The target is an FeS cluster biogenesis domain-containing protein from unclassified Bacillota.

Target sequence: MRITDNAKIVLQKVMLENERDCLWVGLQETCCGTSISVALAIAAEDDKVIEINGVPVIMQLEAVERADSIEIDEKDGQLFFNDTQAADCANCSH

Starting antibody Fv, numbered sequentially along each chain: VH: EVQLQQSGPELVKPGASVKMSCKASGYTYPFDLLHWVKQKPGQGLEWIGYIVPGVDFTKYNEKFKGKATLTSDKSSSTAYMELSSLASEDSAVYYCARGRLRRPFDYWGQGTLVTVSA VL: NIMMTQSPSSLAVSAGEKVTMSCKSSQSLLDEDRGKDGLAWYQQKPGQSPKLLIYWASTRYSGVPDRFTGSGSGTDFTLTISSVQAEDLAVYYCHQHLLGRTFGGGTKLEIK

Predicted structure:
């Protein structure tokens, strides 16, 4: 997973304003297969925290491979994901 | 093994400013907060605010906005607090303390005594 | 803002006695992400910096003797010293470590 310098600035501000000190990254099942779930979190003493461009991340083991295609970027003050391995997905029945 | 070393005591006149330092050594977490705490002689502890070193982010107790200014220098692992417009009620020991978000202050500096005297 | 109230403001006991002191918060200190109460206790001996004793209401910090016990939940918390020793002469502060970093007013413990 990558975090751009512009996204870093927004992430650090949003995390600290919301009283959160890390990102939690896990897998999420969708009707089109697996994707990444990202949330703000507080790291516990026994959490394995990695650093990505100065941002602490709790990366779930099952998410590591899928997260490799994800970049967190910023546009107009908003965070978004670039996904280089996103599959084509028609509208799901949900 | 985290150590916080604070600058020495200050004797200052009313109306002046003072800037004190807190140098950290040992293990650091990217979002470690450096807190500042005031203790007047014979009185309790009062939280001033925190800075996240290397990030332009501070949070202040509203009571200390305009009185205290928190800055840091990531390259030297040093945080600073400046107190402005000093008055007799600002005479206190000022501690720096380390703690992560939603965590206690597990490491404390030795304190900086500020005495405001004519 | 979370207000923290400690009682009593001071007490004196003989060495070997059991001591309890109270800390009450104006709001629940439950951290729902952790399932634990965000309350700490500090000991400040004369002329020294505060030292962490207890955090998450009941977890002893490294090196803290077993005679110190934290208990309680929600808004009501207690520090207990099961057999007070002469070296326990200090002011004890509670502290909520969730939001705003509020300290209690302190409880001064004296040994007769």
């Amino acid at each position: 997973m990558r975090i751009t310098d512009n996204a870093k600035i927004v992430l650090q501000k949003v995390m600290l304003e919301n009283e959160r000190d890390c990102l939690w990254v896990g897998l999420q099942e969708t009707c089109c297969g697996t994707s990444i779930s990202v949330a703000l979190a507080i790291a516990a003493e026994d959490d394995k925290v990695i650093e990505i461009n100065g941002v602490p991340v709790i990366m779930q083991l099952e998410a590591v491979e899928r997260a490799d295609s994800i970049e967190i970027d910023e546009k107009d003050g908003q965070l978004f994901f670039n996904d280089t391995q996103a599959a084509d997905c028609a509208n799901c029945s949900h | 093994e985290v150590q916080l070393q604070q600058s020495g005591p200050e004797l200052v006149k009313p109306g002046a400013s003072v800037k004190m330092s807190c140098k950290a050594s040992g293990y650091t977490y990217p979002f470690d907060l450096l807190h500042w705490v005031k203790q007047k002689p014979g009185q309790g502890l009062e939280w001033i605010g925190y800075i996240v070193p290397g990030v332009d982010f501070t949070k202040y107790n509203e009571k200390f906005k305009g009185k205290a200014t928190l800055t840091s220098d990531k390259s030297s692992s040093t945080a600073y607090m400046e107190l402005s417009s000093l008055a007799s009620e600002d005479s206190a020991v000022y501690y720096c303390a380390r703690g992560r978000l939603r965590r206690p202050f597990d490491y404390w500096g030795q304190g900086t005594l500020v005495t405001v005297s004519a | 803002n979370i207000m923290m109230t400690q009682s009593p403001s001071s007490l004196a006991v003989s060495a070997g006695e059991k001591v309890t002191m109270s800390c009450k918060s104006s709001q629940s200190l439950l951290d729902e992400d952790r399932g634990k109460d965000g309350l700490a206790w500090y000991q400040q001996k004369p002329g020294q910096s505060p030292k962490l004793l207890i955090y998450w209401a009941s977890t002893r910090y490294s090196g803290v003797p077993d005679r110190f016990t934290g208990s309680g939940s929600g808004t009501d918390f207690t520090l207990t010293i099961s057999s007070v020793q002469a070296e326990d002469l200090a002011v004890y502060y509670c502290h909520q470590h969730l939001l705003g970093r509020t300290f209690g007013g302190g409880t001064k413990l004296e040994i007769k």

All structures and binding outcomes here are computed predictions, and none has been checked by experiment.

The first candidate changes VH Gly54 to Lys, which is expected to strengthen the complex with the target. This position lies in CDR-H2, and neither residue makes a lasting contact with the target, so direct contacts do not explain the gain. Lysine restricts the backbone more than glycine and adds positive charge to the binder of an acidic protein, and either effect might help. The candidate becomes the template, the design on which further mutations are made.

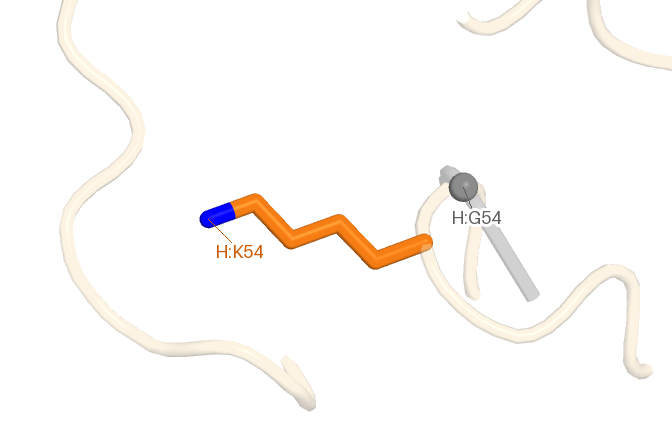
VH Gly54 to Lys, with the old residue in gray and the new in orange; target residues, blue in close-ups, are too distant to appear here. In every panel, a dashed line is a polar contact in that particular model; some don't hold up in repeat predictions, and the text doesn't count them.

Following the mutation of VH Tyr29 to Leu, the complex is predicted to be less stable. In CDR-H1, the tyrosine hydrogen bonds to the backbone of target Asp21 and rests against target Asp21, Val49 and Pro56. Leucine, shorter and without a hydroxyl, keeps none of this. CDR-H3 also loses contacts with target Ile42, Ala44 and Glu45, and a new salt bridge from VL Arg101 to target Glu19 apparently cannot compensate. The template keeps its tyrosine.

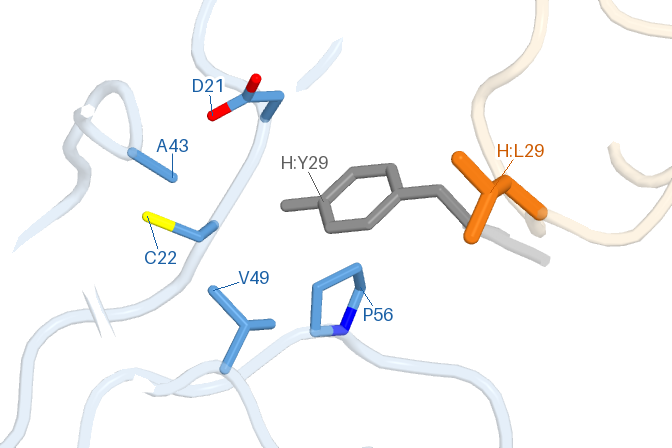
VH Tyr29 to Leu, with target Asp21, Cys22, Ala43, Val49 and Pro56.

With VH Arg103 changed to Lys, the Fv is predicted to bind more loosely. This CDR-H3 arginine hydrogen bonds to the backbone of target Ala43 and Ala44 and lies against target Glu45. Lysine only grazes these residues, and VH Leu101 loses touch with target Ile42. Since the positive charge is conserved, the likely requirement is arginine's reach and its broad guanidinium group, which can donate hydrogen bonds in several directions. The mutation is dropped.

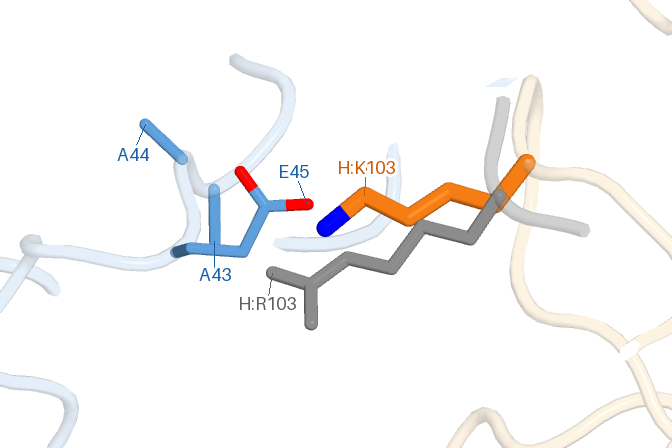
VH Arg103 to Lys, beside target Ala43, Ala44 and Glu45.

Judged against the template, the VH Arg100 to His candidate has a far looser predicted hold on the target. The arginine, in CDR-H3, forms a salt bridge with target Asp21, whereas the shorter, mostly neutral histidine finds no stable partner. VH Tyr29 also loses its hydrogen bond to target Asp21 and its packing against target Asp21 and Val49. The large penalty may thus reflect a wider loosening around the aspartate. Arginine stays.

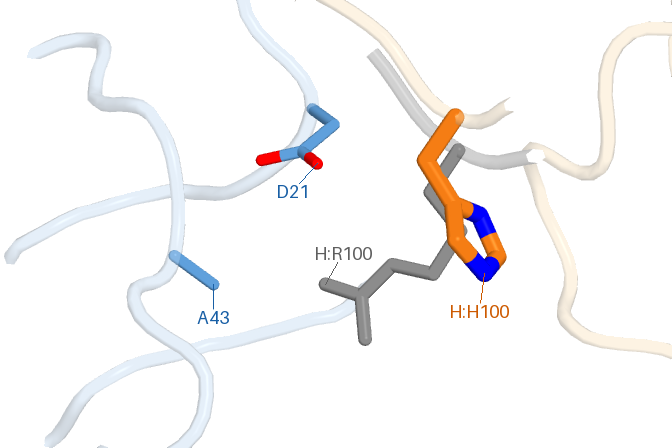
VH Arg100 to His, with target Asp21 and Ala43.

If VH Arg102 is changed to Trp, predicted binding is comparable to the template's. The arginine, also in CDR-H3, touches target Ile42 but sits near the like charge of target Arg20. Tryptophan packs against both and hydrogen bonds to the backbone of target Glu19. That glutamate also gains a hydrogen bond from VH Tyr50 and a salt bridge from VL Arg101, while VL Arg34 loses its bond to the backbone of target Ala43. The contacts look richer but bring no clear benefit, and the template is unchanged.

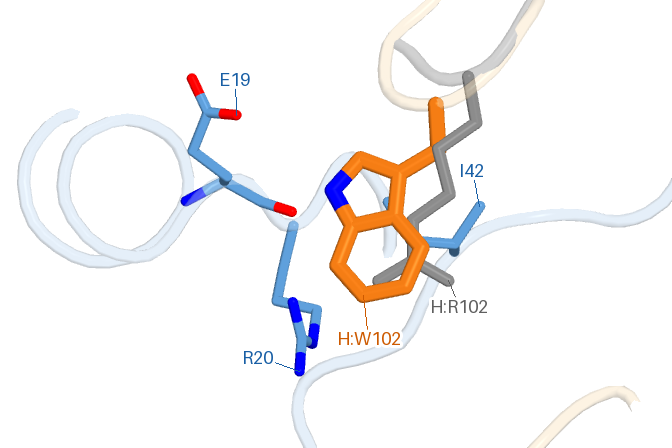
VH Arg102 to Trp, near target Glu19, Arg20 and Ile42.

When VH Phe57 is changed to Ile, predicted binding goes down sharply. The CDR-H2 phenylalanine lies across Leu16 and Glu17 of a target helix. Isoleucine touches target Lys13 and Leu16 instead, and VH Val55 loses its contact with target Leu16. Both side chains are hydrophobic, so shape is the probable issue: a compact, branched group cannot cover the helix as a flat ring does. The mutation is not kept.

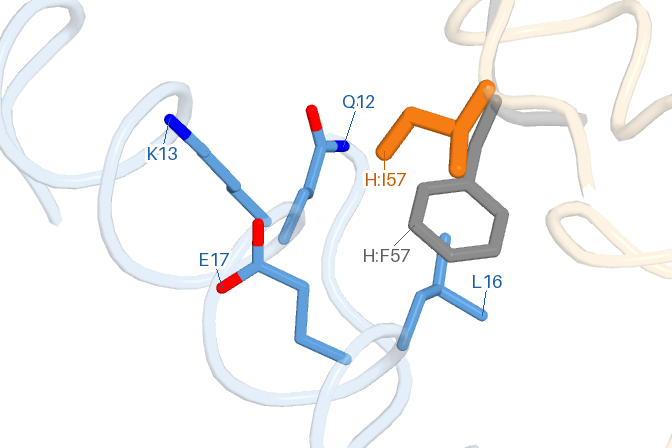
VH Phe57 to Ile, with target Gln12, Lys13, Leu16 and Glu17.

Changing VH Phe57 to Tyr is expected to leave the complex essentially unchanged. Tyrosine covers target Leu16 and Glu17 just as phenylalanine does, and its hydroxyl adds no lasting bond to the target. Together with the isoleucine result, this suggests that the aromatic ring is what matters here. The template retains phenylalanine.

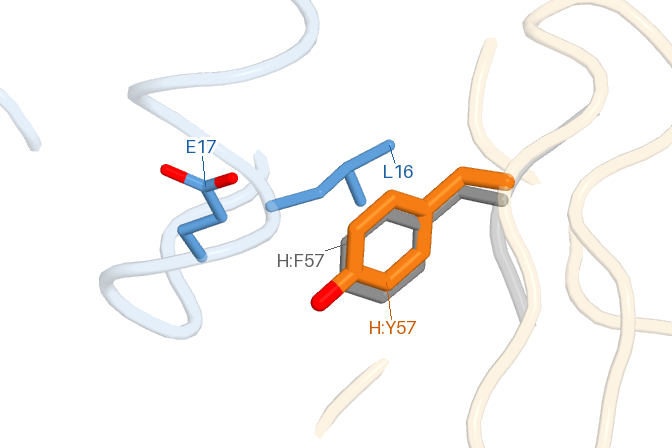
VH Phe57 to Tyr, beside target Leu16 and Glu17.

Following the mutation of VH Leu33 to Phe, the modelled complex is more stable. Leucine at this CDR-H1 position has no persistent contact with the target, but phenylalanine reaches target Leu16 and Asp21, which other binder residues already engage. The larger ring plausibly fills unused space between the target's helix and the strand that follows. Elsewhere, VH Val55 gains a backbone hydrogen bond to target Lys13, while VH Leu101 parts from target Ile42. This candidate becomes the template, carrying both VH Lys54 and VH Phe33.

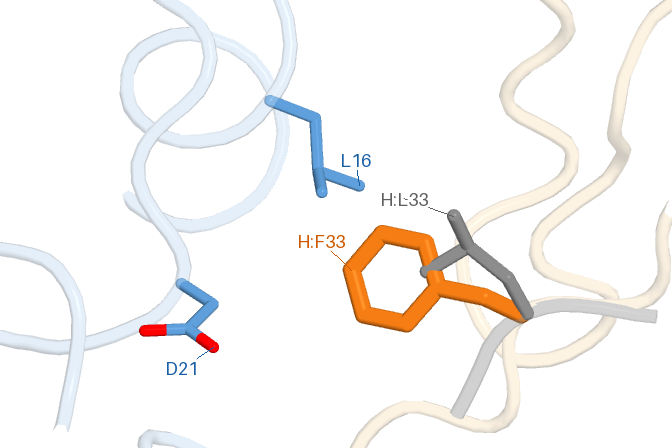
VH Leu33 to Phe, with target Leu16 and Asp21.

With VH Arg102 changed to Leu, the Fv is predicted to bind much like the new template. Leucine preserves the contact with target Ile42 and removes the positive charge near target Arg20. VL Leu99 comes to rest against target Glu19, but hydrogen bonds are lost from VL Arg34 to target Ala43 and from VL Trp56 to target Glu45. As with tryptophan, relieving the apparent repulsion yields no net gain, so the arginine remains.

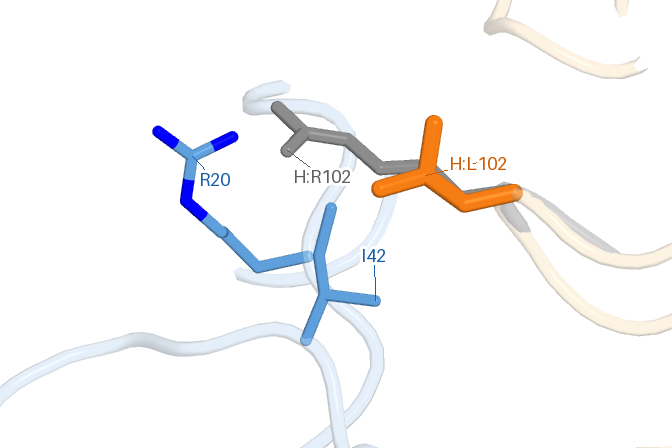
VH Arg102 to Leu, near target Arg20 and Ile42.

Judged against the template that now contains VH Phe33, the VH Tyr29 to Leu candidate again has a looser predicted hold. Leucine gives up the hydrogen bond to target Asp21 and the packing against target Asp21, Val49 and Pro56, and VL Trp56 loses its bond to target Glu45. The added ring in CDR-H1 does not appear to make the tyrosine dispensable, and the mutation is set aside.

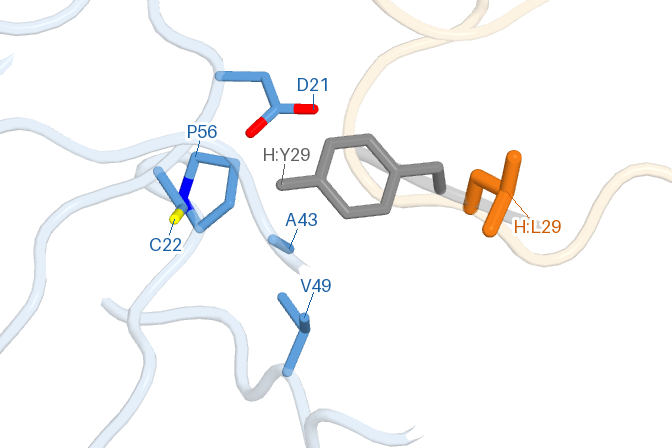
VH Tyr29 to Leu, shown with target Asp21, Cys22, Ala43, Val49 and Pro56.

If VH Arg103 is changed to Ile, binding is expected to be much poorer. The isoleucine side chain cannot hydrogen bond to the backbone of target Ala43 and Ala44, and it only brushes target Glu45. VL Tyr55 picks up that glutamate, but target Asp21 loses its salt bridge with VH Arg100 and its packing with VH Tyr29. The bond from VH Val55 to target Lys13 also disappears. Arginine at this position may therefore help seat the wider interface, and it is retained.

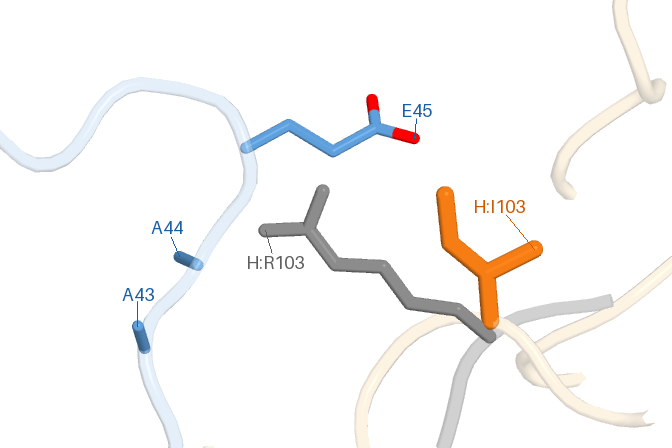
VH Arg103 to Ile, with target Ala43, Ala44 and Glu45.

When VL Leu98 is changed to Val, predicted binding stays about where it was. Neither residue at this CDR-L3 position holds a contact with the target, although VL Arg34 gains packing against target Ile42. Shortening a side chain that does not engage the target seems to matter little here, and the mutation is not carried forward.

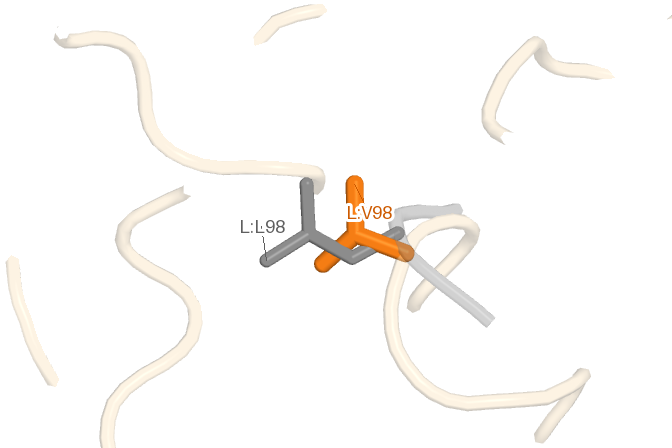
VL Leu98 to Val, with no target residue near enough to be drawn.

Changing VH Tyr29 to Arg is expected to weaken the complex. Arginine is long and can donate hydrogen bonds, so it might seem a natural partner for target Asp21. Yet it settles on neither that residue nor target Val49 and Pro56, and the bond from VH Val55 to target Lys13 is lost. A flexible, charged chain probably suits this partly nonpolar patch less well than a ring. Tyrosine stays in the template.

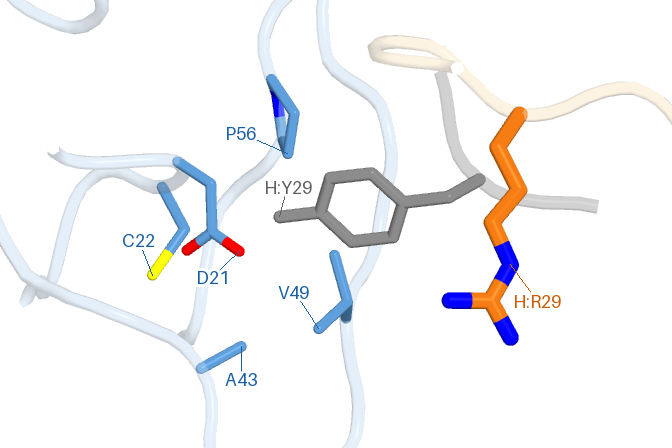
VH Tyr29 to Arg, with target Asp21, Cys22, Ala43, Val49 and Pro56.

Following the mutation of VL Tyr55 to Arg, the complex is predicted to be about equally stable. This framework tyrosine makes only glancing contact with target Glu45, whereas arginine forms a salt bridge to it. Charged groups must shed some water to pair, and that cost may cancel the attraction here. The template is left as it is.

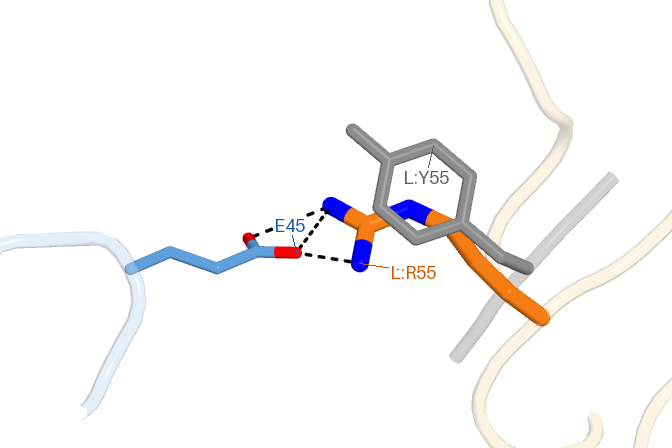
VL Tyr55 to Arg, beside target Glu45.

With VH Tyr29 changed to Met, the Fv is predicted to bind more loosely. Methionine is hydrophobic and adaptable, but it reproduces neither the hydrogen bond to target Asp21 nor the packing against target Asp21, Val49 and Pro56. Leucine, arginine and methionine all disengage, which suggests that the site favors a rigid ring with a polar tip, although these mutations do not separate the ring's contribution from the hydroxyl's. The mutation is discarded.

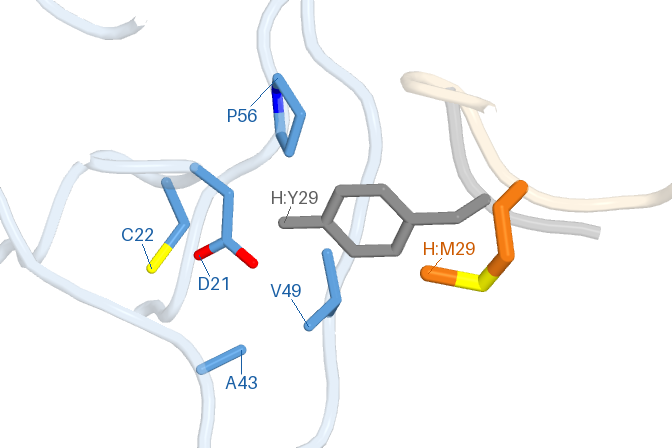
VH Tyr29 to Met, near target Asp21, Cys22, Ala43, Val49 and Pro56.

Judged against the template, the VL Glu32 to Ser candidate has a predicted hold that is neither clearly firmer nor looser. Neither side chain at this CDR-L1 position engages the target consistently, and removing the negative charge brings no evident advantage. The backbone hydrogen bond from VH Val55 to target Lys13 is lost at little apparent cost. The template keeps its glutamate.

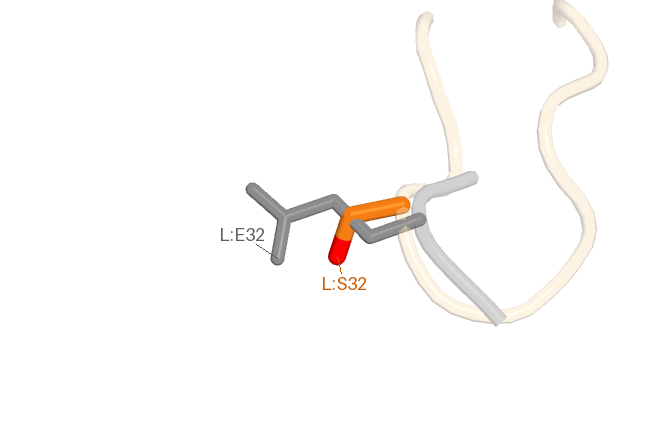
VL Glu32 to Ser, with no target residue close enough to show.

When VH Lys59 is changed to Gly, predicted binding goes down. The CDR-H2 lysine forms a salt bridge with target Glu19, which glycine cannot replace. The bond from VH Val55 to target Lys13 also goes, but the preceding candidate tolerates that loss. The missing salt bridge, perhaps along with a more flexible backbone, is therefore the likelier cause. Lysine is retained.

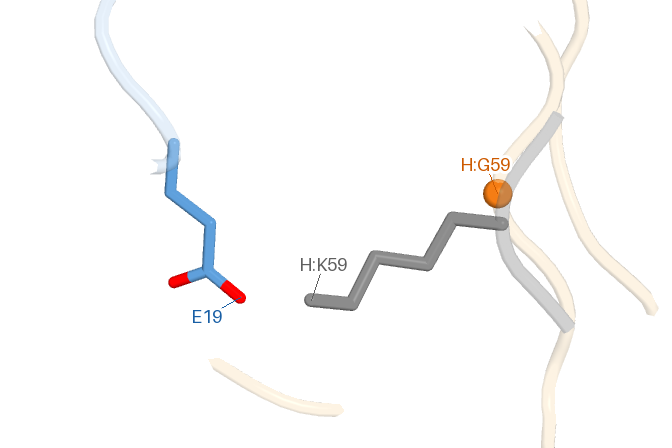
VH Lys59 to Gly, with target Glu19.

The best design overall carries VH Gly54 to Lys and VH Leu33 to Phe. It is predicted to bind far better than the starting Fv, although confidence in its modelled interface is only moderate.

Final sequence: VH: EVQLQQSGPELVKPGASVKMSCKASGYTYPFDFLHWVKQKPGQGLEWIGYIVPKVDFTKYNEKFKGKATLTSDKSSSTAYMELSSLASEDSAVYYCARGRLRRPFDYWGQGTLVTVSA VL: NIMMTQSPSSLAVSAGEKVTMSCKSSQSLLDEDRGKDGLAWYQQKPGQSPKLLIYWASTRYSGVPDRFTGSGSGTDFTLTISSVQAEDLAVYYCHQHLLGRTFGGGTKLEIK

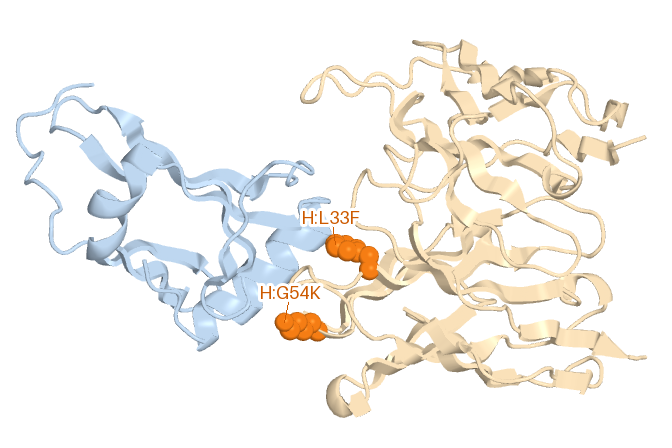
The whole final complex, with the target in pale blue, the binder in pale orange and the side chains that differ from the start as orange spheres.

The predictions favor a binder that covers target Leu16, Asp21 and their surroundings with aromatic rings. VH Phe31 and Phe33 each touch both residues, VH Tyr29 links target Asp21 to target Val49 and Pro56, and either Phe or Tyr at VH position 57 lies along the target helix. They also favor precisely placed basic side chains: VH Arg100 for target Asp21, VH Lys59 for target Glu19, and VH Arg103 for the backbone of target Ala43 and Ala44. Lysine is preferred to glycine at VH position 54, for reasons the contacts do not reveal.

The changes to avoid, by these predictions, are nonaromatic replacements at VH positions 29 and 57 and the shortening or removal of those basic contact residues, even by so conservative a step as VH Arg103 to Lys. VH position 102 and VL positions 32, 55 and 98 tolerate the mutations tried but gain nothing clear from them, even when a salt bridge is added or a like charge removed. The most promising direct contact to add is aromatic packing beside target Leu16 and Asp21, with the existing polar anchors left in place.